# Designing a minibinder against ESAT-6

This site on ESAT-6, a type VII secretion system (Wss) protein from Micrococcaceae, posed a problem of mixed chemistry. Its helices carry nonpolar side chains close to acidic and basic ones, so a binder had to cover greasy surface without leaving buried charges unpaired. All structures and outcomes here were computed, and none was tested experimentally.

Target sequence: MTDAPKINATMADLDAAAHAGPFRQALTGGKRITFPDPGEMEWTKAEEFLNDLIKASTQEMVKKWLSEEDFKKLMDAKLNLYQINELGRRIMAHYEAIFGPQEKGTGSTGS

Starting binder, 91 residues: SEEEEVDRRFARFAARVIRRLIRRGESDEEIHEIAARLLLFFPDEEGARMLLEELIREFGEEAARELIREMRRWAERNGNPALRRVLERLA

The two are predicted to dock like this:
């Protein structure tokens, strides 16, 4: 048994994790809405965000994760069914990398 | 194209979410309900084919086909012909 410390990851590994970034959608009238970057959230909030994405409910995402101001902008745009469905698709596509392969260590010693 | 990239990324999202739900041990009803929402976002052409490709990547061909059969049966039991038609395009 070696006494060498077995550290599986460092803070640098945590900081180097890939980010999705916020998702910004333009609406009519020069308005825009922004969904947050879960990588910038405290981890328990980020987990809630990811679980809501997993539910695949655009309604839940817009109700919970837009600011009150942005939610109003979205509702005022009166998107039709095709438009709101396309918005949902693009939101999920934007965040898909967060669900990438994470079954094994990504290797903190790679360069 | 940008549209093809979005379609591919969404298909990958859908396959990865389904895999994660199964590995978490979520109930069949919950898995199928969420899968149904995801599948209805696909156009009836290249999107369905991209989803099949991503499902095969996540599960292997035999398991992906069995998953599709189970989802089709679920859609029939729940009176969801739109979902059934999407699932038939994956054949």
């Amino acid at each position: 048994m070696t006494d060498a410390p077995k550290i599986n990851a460092t803070m640098a590994d945590l900081d180097a994790a890939a980010h999705a970034g916020p998702f910004r959608q333009a609406l009519t009238g020069g308005k825009r809405i922004t969904f947050p970057d879960p990588g910038e959230m405290e981890w328990t909030k980020a987990e809630e965000f990811l679980n809501d994405l997993i539910k695949a409910s655009t309604q839940e995402m817009v109700k919970k994760w837009l600011s009150e101001e942005d939610f109003k902008k979205l509702m005022d745009a009166k998107l039709n069914l095709y438009q709101i469905n396309e918005l949902g698709r693009r939101i999920m596509a934007h965040y898909e990398a967060i669900f990438g392969p994470q079954e094994k260590g990504t290797g903190s010693t790679g360069s | 194209s940008e549209e093809e990239e979005v379609d591919r990324r969404f298909a990958r999202f859908a396959a990865r979410v389904i895999r994660r739900l199964i590995r978490r041990g979520e109930s069949d009803e919950e898995i199928h309900e969420i899968a149904a929402r995801l599948l209805l976002f696909f156009p009836d052409e290249e999107g369905a084919r991209m989803l099949l490709e991503e499902l095969i990547r996540e599960f292997g061909e035999e398991a992906a086909r069995e998953l599709i059969r189970e989802m089709r049966r679920w859609a029939e039991r729940n009176g969801n012909p739109a979902l059934r038609r999407v699932l038939e395009r994956l054949a």

Each variant was made from the best design so far, initially the starting binder. All mutations were in the binder.

## 1. F13I

F13, on binder helix 1, lay against target L53, M92, E96 and F99. Given F13I, the model expected greatly diminished binding. No reliable pose emerged; the shorter, branched isoleucine probably could not cover the same surface.

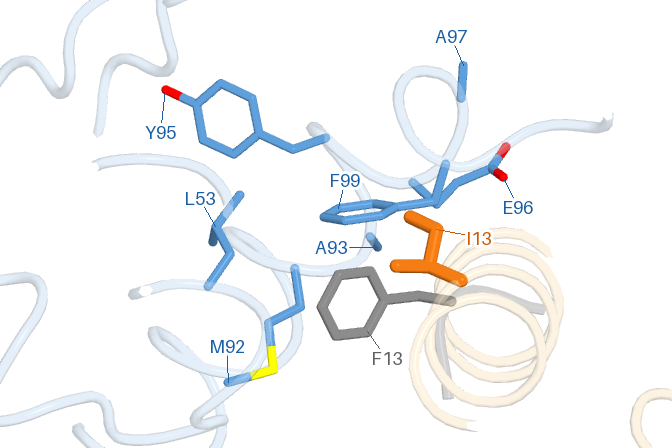
F13I overlaid on the earlier pose, with the old side chain gray, the new one orange, and target residues including L53, M92 and F99 blue. In every panel, a dashed line is a polar contact in that particular model; a bond that most other predictions lack is treated as absent in the text.

## 2. R12H, R20N, F41E

Binder R12 grazed target E96, and R20 rested on target F99. The binder's loop residue F41 met target N85, R89 and M92, its backbone hydrogen-bonding to R89. Versus the best design so far, this variant was predicted to bind far more weakly. Its placement was uncertain. Putting a charge beside nonpolar M92 may have hurt, though no mutation was isolated.

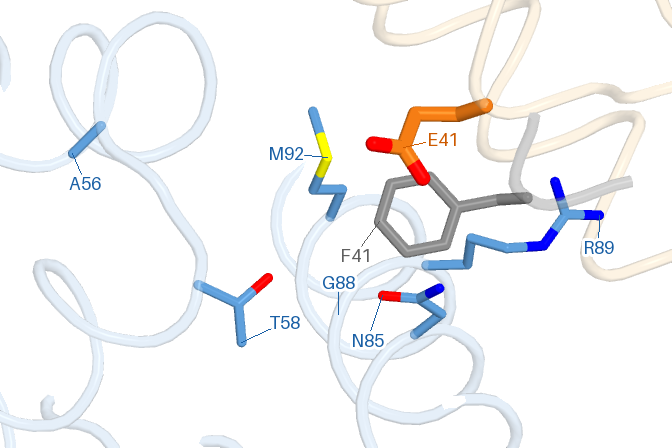
F41E beside target N85, R89 and M92.

## 3. V6R, F10L

On helix 1, V6 touched target R90, and F10 touched target R89 and M92. Carrying V6R and F10L, the binder formed a much weaker predicted interaction than the best design so far. The model could not place it reliably. Repulsion between arginines or loss of the ring could have been responsible.

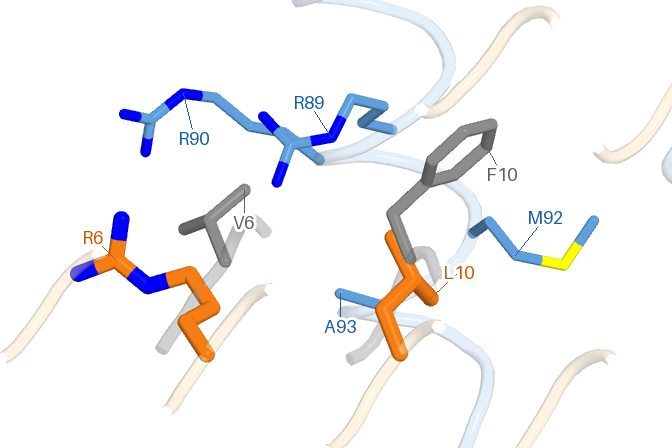
F10L and V6R near target R89, R90 and M92.

## 4. R20K, I34Y

Binder R20 leaned on target F99, while I34, on helix 2, met target I54. Given R20K and I34Y, expected binding fell sharply. New contacts could not be assigned. Tyrosine may have crowded I54, or lysine may have been a poor substitute for arginine's flat guanidinium group.

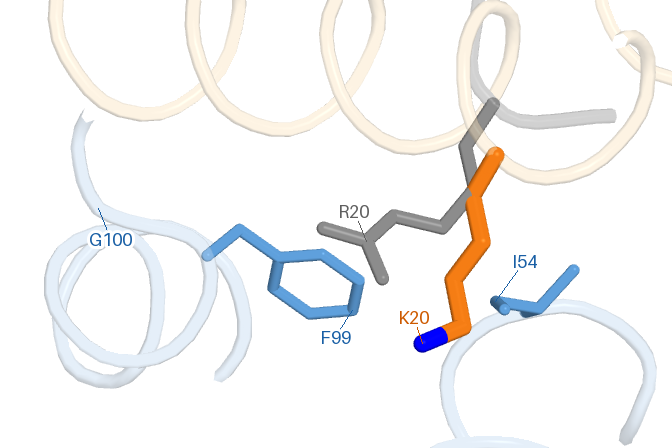
R20K with target I54, F99 and G100.

## 5. D7K, F10Y

D7, on helix 1, formed a salt bridge with target R89, and F10 lay against target R89 and M92. Relative to the best design so far, modelled binding was far weaker. No dependable pose was found. Charge reversal beside R89 seemed a likelier cause than the added hydroxyl, but this variant did not separate them.

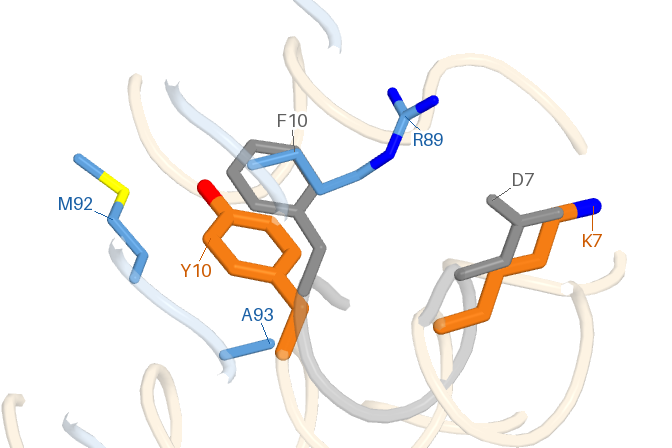
F10Y and D7K beside target R89, M92 and A93.

## 6. F13N, R24K, I34T

Binder F13 covered the target patch around L53 and M92, R24 hydrogen-bonded to target N51, and I34 touched target I54. Carrying all three mutations, the binder had a much weaker computed interaction. Its position was unresolved, plausibly because two nonpolar side chains had become smaller and polar.

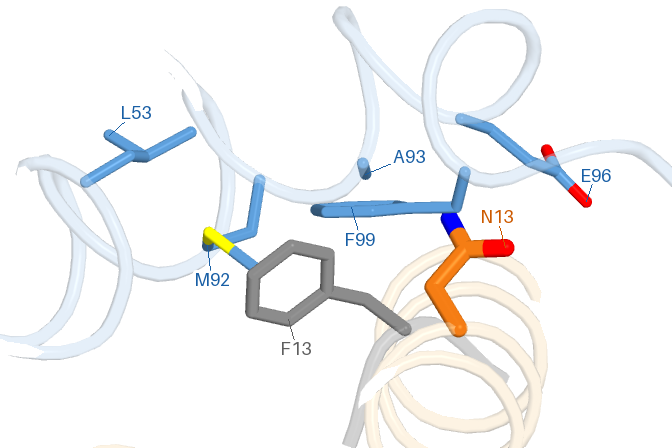
F13N among target L53, M92, E96 and F99.

## 7. R9W, R19Y, L21R

On helix 1, R9 hydrogen-bonded to the target backbone at A93 and H94 and paired with target E96. R19 had no steady partner, and L21 touched target I54. Given these mutations, the model expected severely diminished binding. It offered no trustworthy pose. Tryptophan probably could not reproduce arginine's polar network, and a charge beside I54 may have added to the cost.

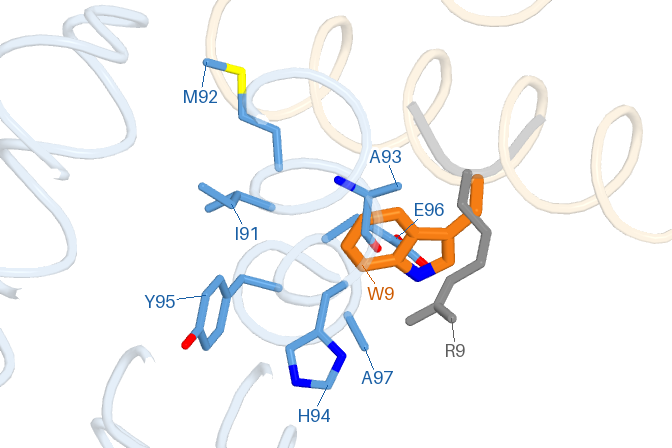
R9W overlaid on the earlier pose, near target A93, H94 and E96.

## 8. R84L

R84, on binder helix 5, made no lasting target contact. Versus the best design so far, the R84L variant was predicted to bind more tightly, and it was carried forward.

L84 also stayed off the target. Elsewhere, binder E30 gained a salt bridge with target K55, and binder R37 a hydrogen bond to the backbone of target I54. Binder L21 and L38 lost contact with target I54 and A56, respectively. The effect was presumably indirect, since no contact at position 84 explained it.

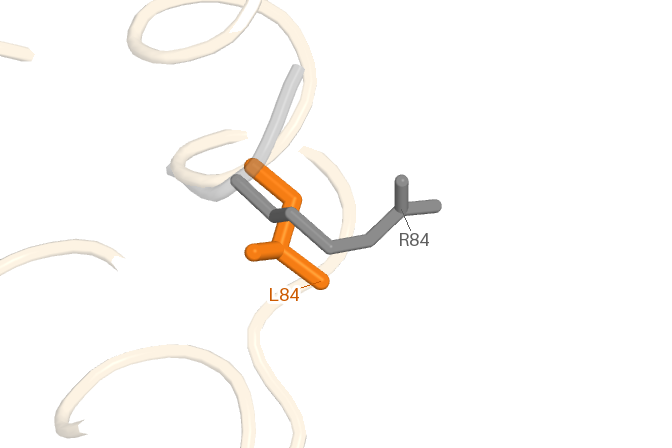
R84L with the two binders superposed and no target residue close enough to draw.

## 9. F10Y, V17A, D28P

Binder F10 rested on target R89 and M92, and V17 on target I54 and F99. D28, on helix 2, had no steady partner. Carrying these mutations, the binder formed a stronger predicted interaction than the best design so far, and all three were kept.

Y10 and A17 retained the same partners, and P28 had none. Binder F13 gained target I54, and R20 reached target L50 and N51, while binder R16, R37 and F41 lost some packing. The smaller alanine may have let helix 1 settle closer, although credit could not be assigned. Tyrosine's acceptance here pointed toward D7K as the problem in variant 5.

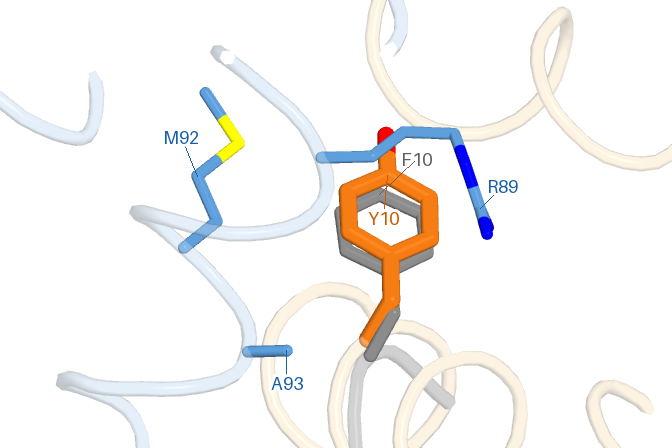
F10Y with target R89, M92 and A93.

## 10. R20I, E30K, R37W

Binder R20 now paired with target E47, hydrogen-bonded to N51 and touched L50 and F99. On helix 2, E30 paired with target K55, and R37 bonded to the target backbone at I54 and K55. Given these mutations, expected binding was greatly diminished. No clear pose remained, probably because the replacements could not sustain those polar links.

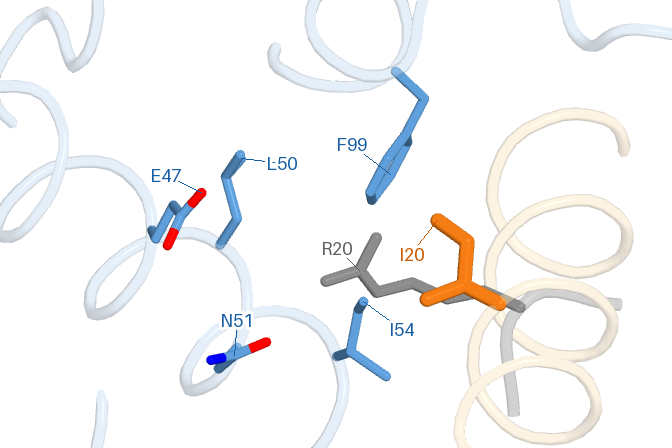
R20I near target E47, L50, N51 and F99.

## 11. R9L, F13T

Binder R9 held the target backbone at A93 and H94, while F13 spanned target L53, I54, M92, E96 and F99. Against the best design so far, this variant was computed to bind far more weakly. Its contacts were indeterminate. Leucine's side chain cannot donate hydrogen bonds and threonine covers little surface, so either could have contributed.

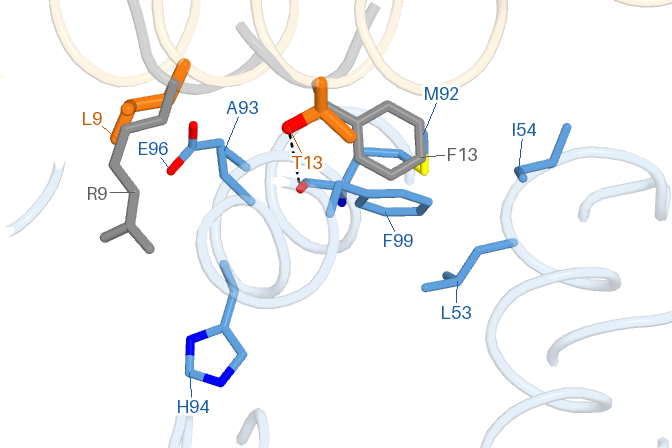
F13T and R9L beside target L53, M92, A93 and H94.

## 12. R9F, F13K, R16Y

Binder R9 bonded to the target backbone, and F13 covered the nonpolar patch. One turn along, R16 paired with target E96, touched F99 and hydrogen-bonded to the G100 backbone. Carrying these mutations, the binder had a much weaker modelled interaction. It could not be placed with confidence. Rings had replaced charges and a charge had replaced a ring, which likely mismatched the facing surface.

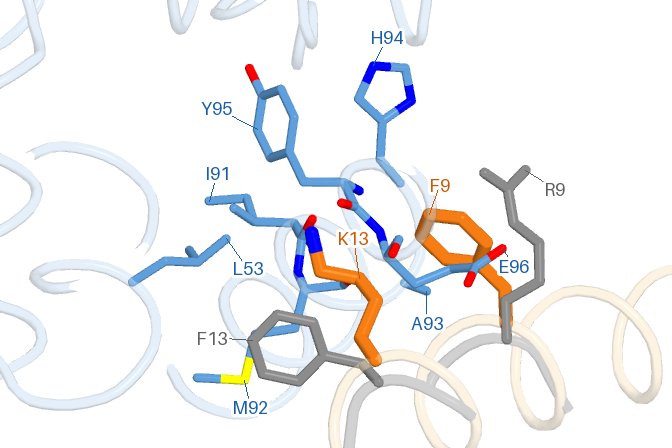
F13K and R9F overlaid on the earlier pose, near target L53, M92, A93 and E96.

## 13. Y10F, R16Q, I34L

Binder Y10 met target R89 and M92, R16 engaged target E96, F99 and G100, and I34 touched target I54 and K55. Given these mutations, the model expected far poorer binding. The pose was unreliable. Phenylalanine had served at position 10 earlier, so losing the E96 salt bridge or reshaping position 34 seemed the likelier cause.

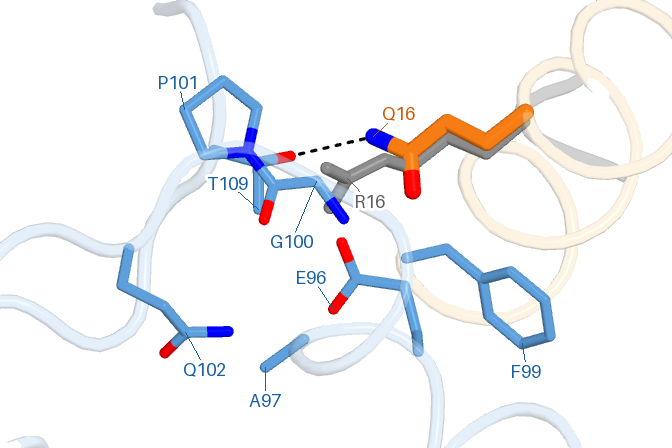
R16Q with target E96, F99, G100 and Q102.

## 14. E33R, F42P

Neither E33, on helix 2, nor F42, in the following loop, touched the target consistently. Versus the best design so far, this variant was predicted to bind more tightly, and both mutations were kept.

Neither new residue made steady contact. Binder R12 gained packing against target Q102, and R16 a hydrogen bond to the backbone of target F99. Salt bridges from binder R23 and E30 to target E103 and K55, respectively, disappeared. Proline may have stiffened the loop, but the contacts left the cause open.

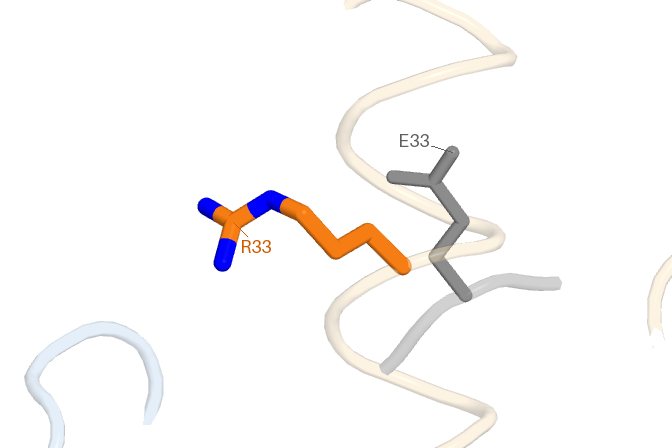
E33R, with no target residue near enough to draw.

## 15. F59L

F59, on binder helix 3, had no regular target partner. Carrying F59L, the binder formed a predicted interaction that roughly matched that of the best design so far, and the mutation was not kept. L59 likewise made no steady contact, suggesting that either nonpolar residue could serve there.

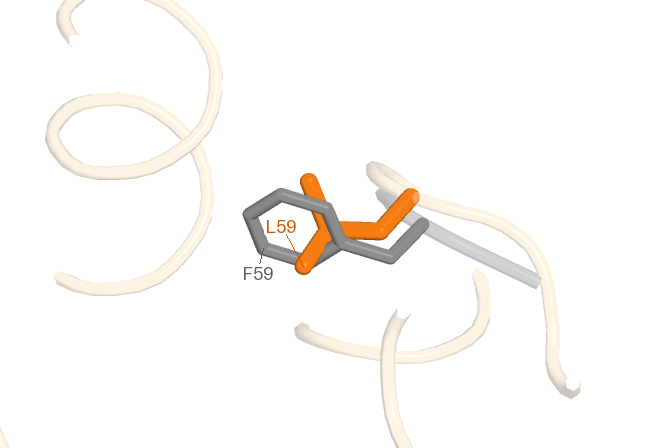
F59L, with no target residue within drawing range.

## 16. A17P, R23V, F41W

Binder A17 touched target I54, R23 had no steady partner, and F41 lay against target N85 and R89. Given these mutations, expected binding dropped steeply. No credible pose resulted. Proline could have disrupted helix 1, and tryptophan may have been too bulky for the loop site.

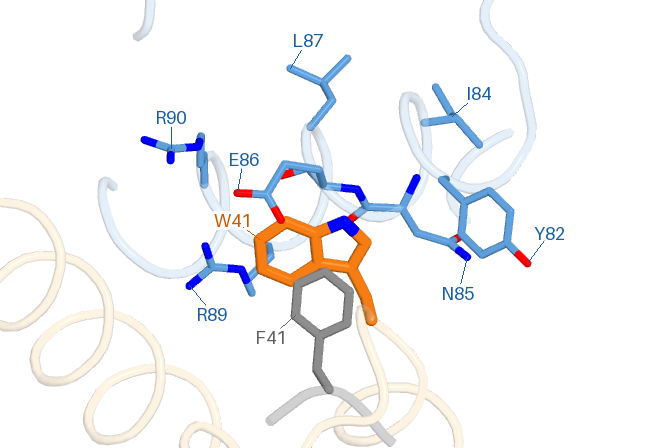
F41W overlaid on the earlier pose, near target N85, E86 and R89.

## The final design

Variant 14 was the overall best, with predicted binding far better than at the start and a confidently modelled interface. It carried F10Y, V17A, D28P, E33R, F42P and R84L.

Final sequence: SEEEEVDRRYARFAARAIRRLIRRGESPEEIHRIAARLLLFPPDEEGARMLLEELIREFGEEAARELIREMRRWAERNGNPALLRVLERLA

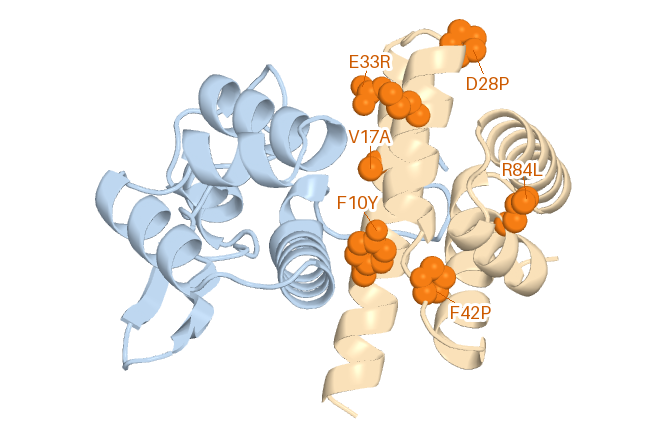
The whole final complex, with the target pale blue, the binder pale orange, and side chains differing from the start as orange spheres.

## What this target wants from a binder

The predictions favored a nonpolar centre on helix 1. Binder F13 covered target L53, I54, M92 and F99, and was the only interface residue mutated alone, so evidence for the others was less direct. Around it, the favored designs had phenylalanine or tyrosine at 10, a small nonpolar residue at 17, and L21, I34 and F41 for further packing.

At the rim, the predictions favored complementary charges: binder D7 opposite target R89, R9 and R16 opposite target E96, and R20 opposite target E47. Arginines at binder positions 9, 16 and 37 also hydrogen-bonded to the target backbone.

The model disfavored variants that removed the ring at 13, stripped or reversed these charges, put charges at packing positions, or placed proline within helix 1. Even conservative mutations fared badly in some combinations. Predicted gains came from variants that preserved the main contacts while changing residues outside the interface, in one case alongside modest changes at 10 and 17.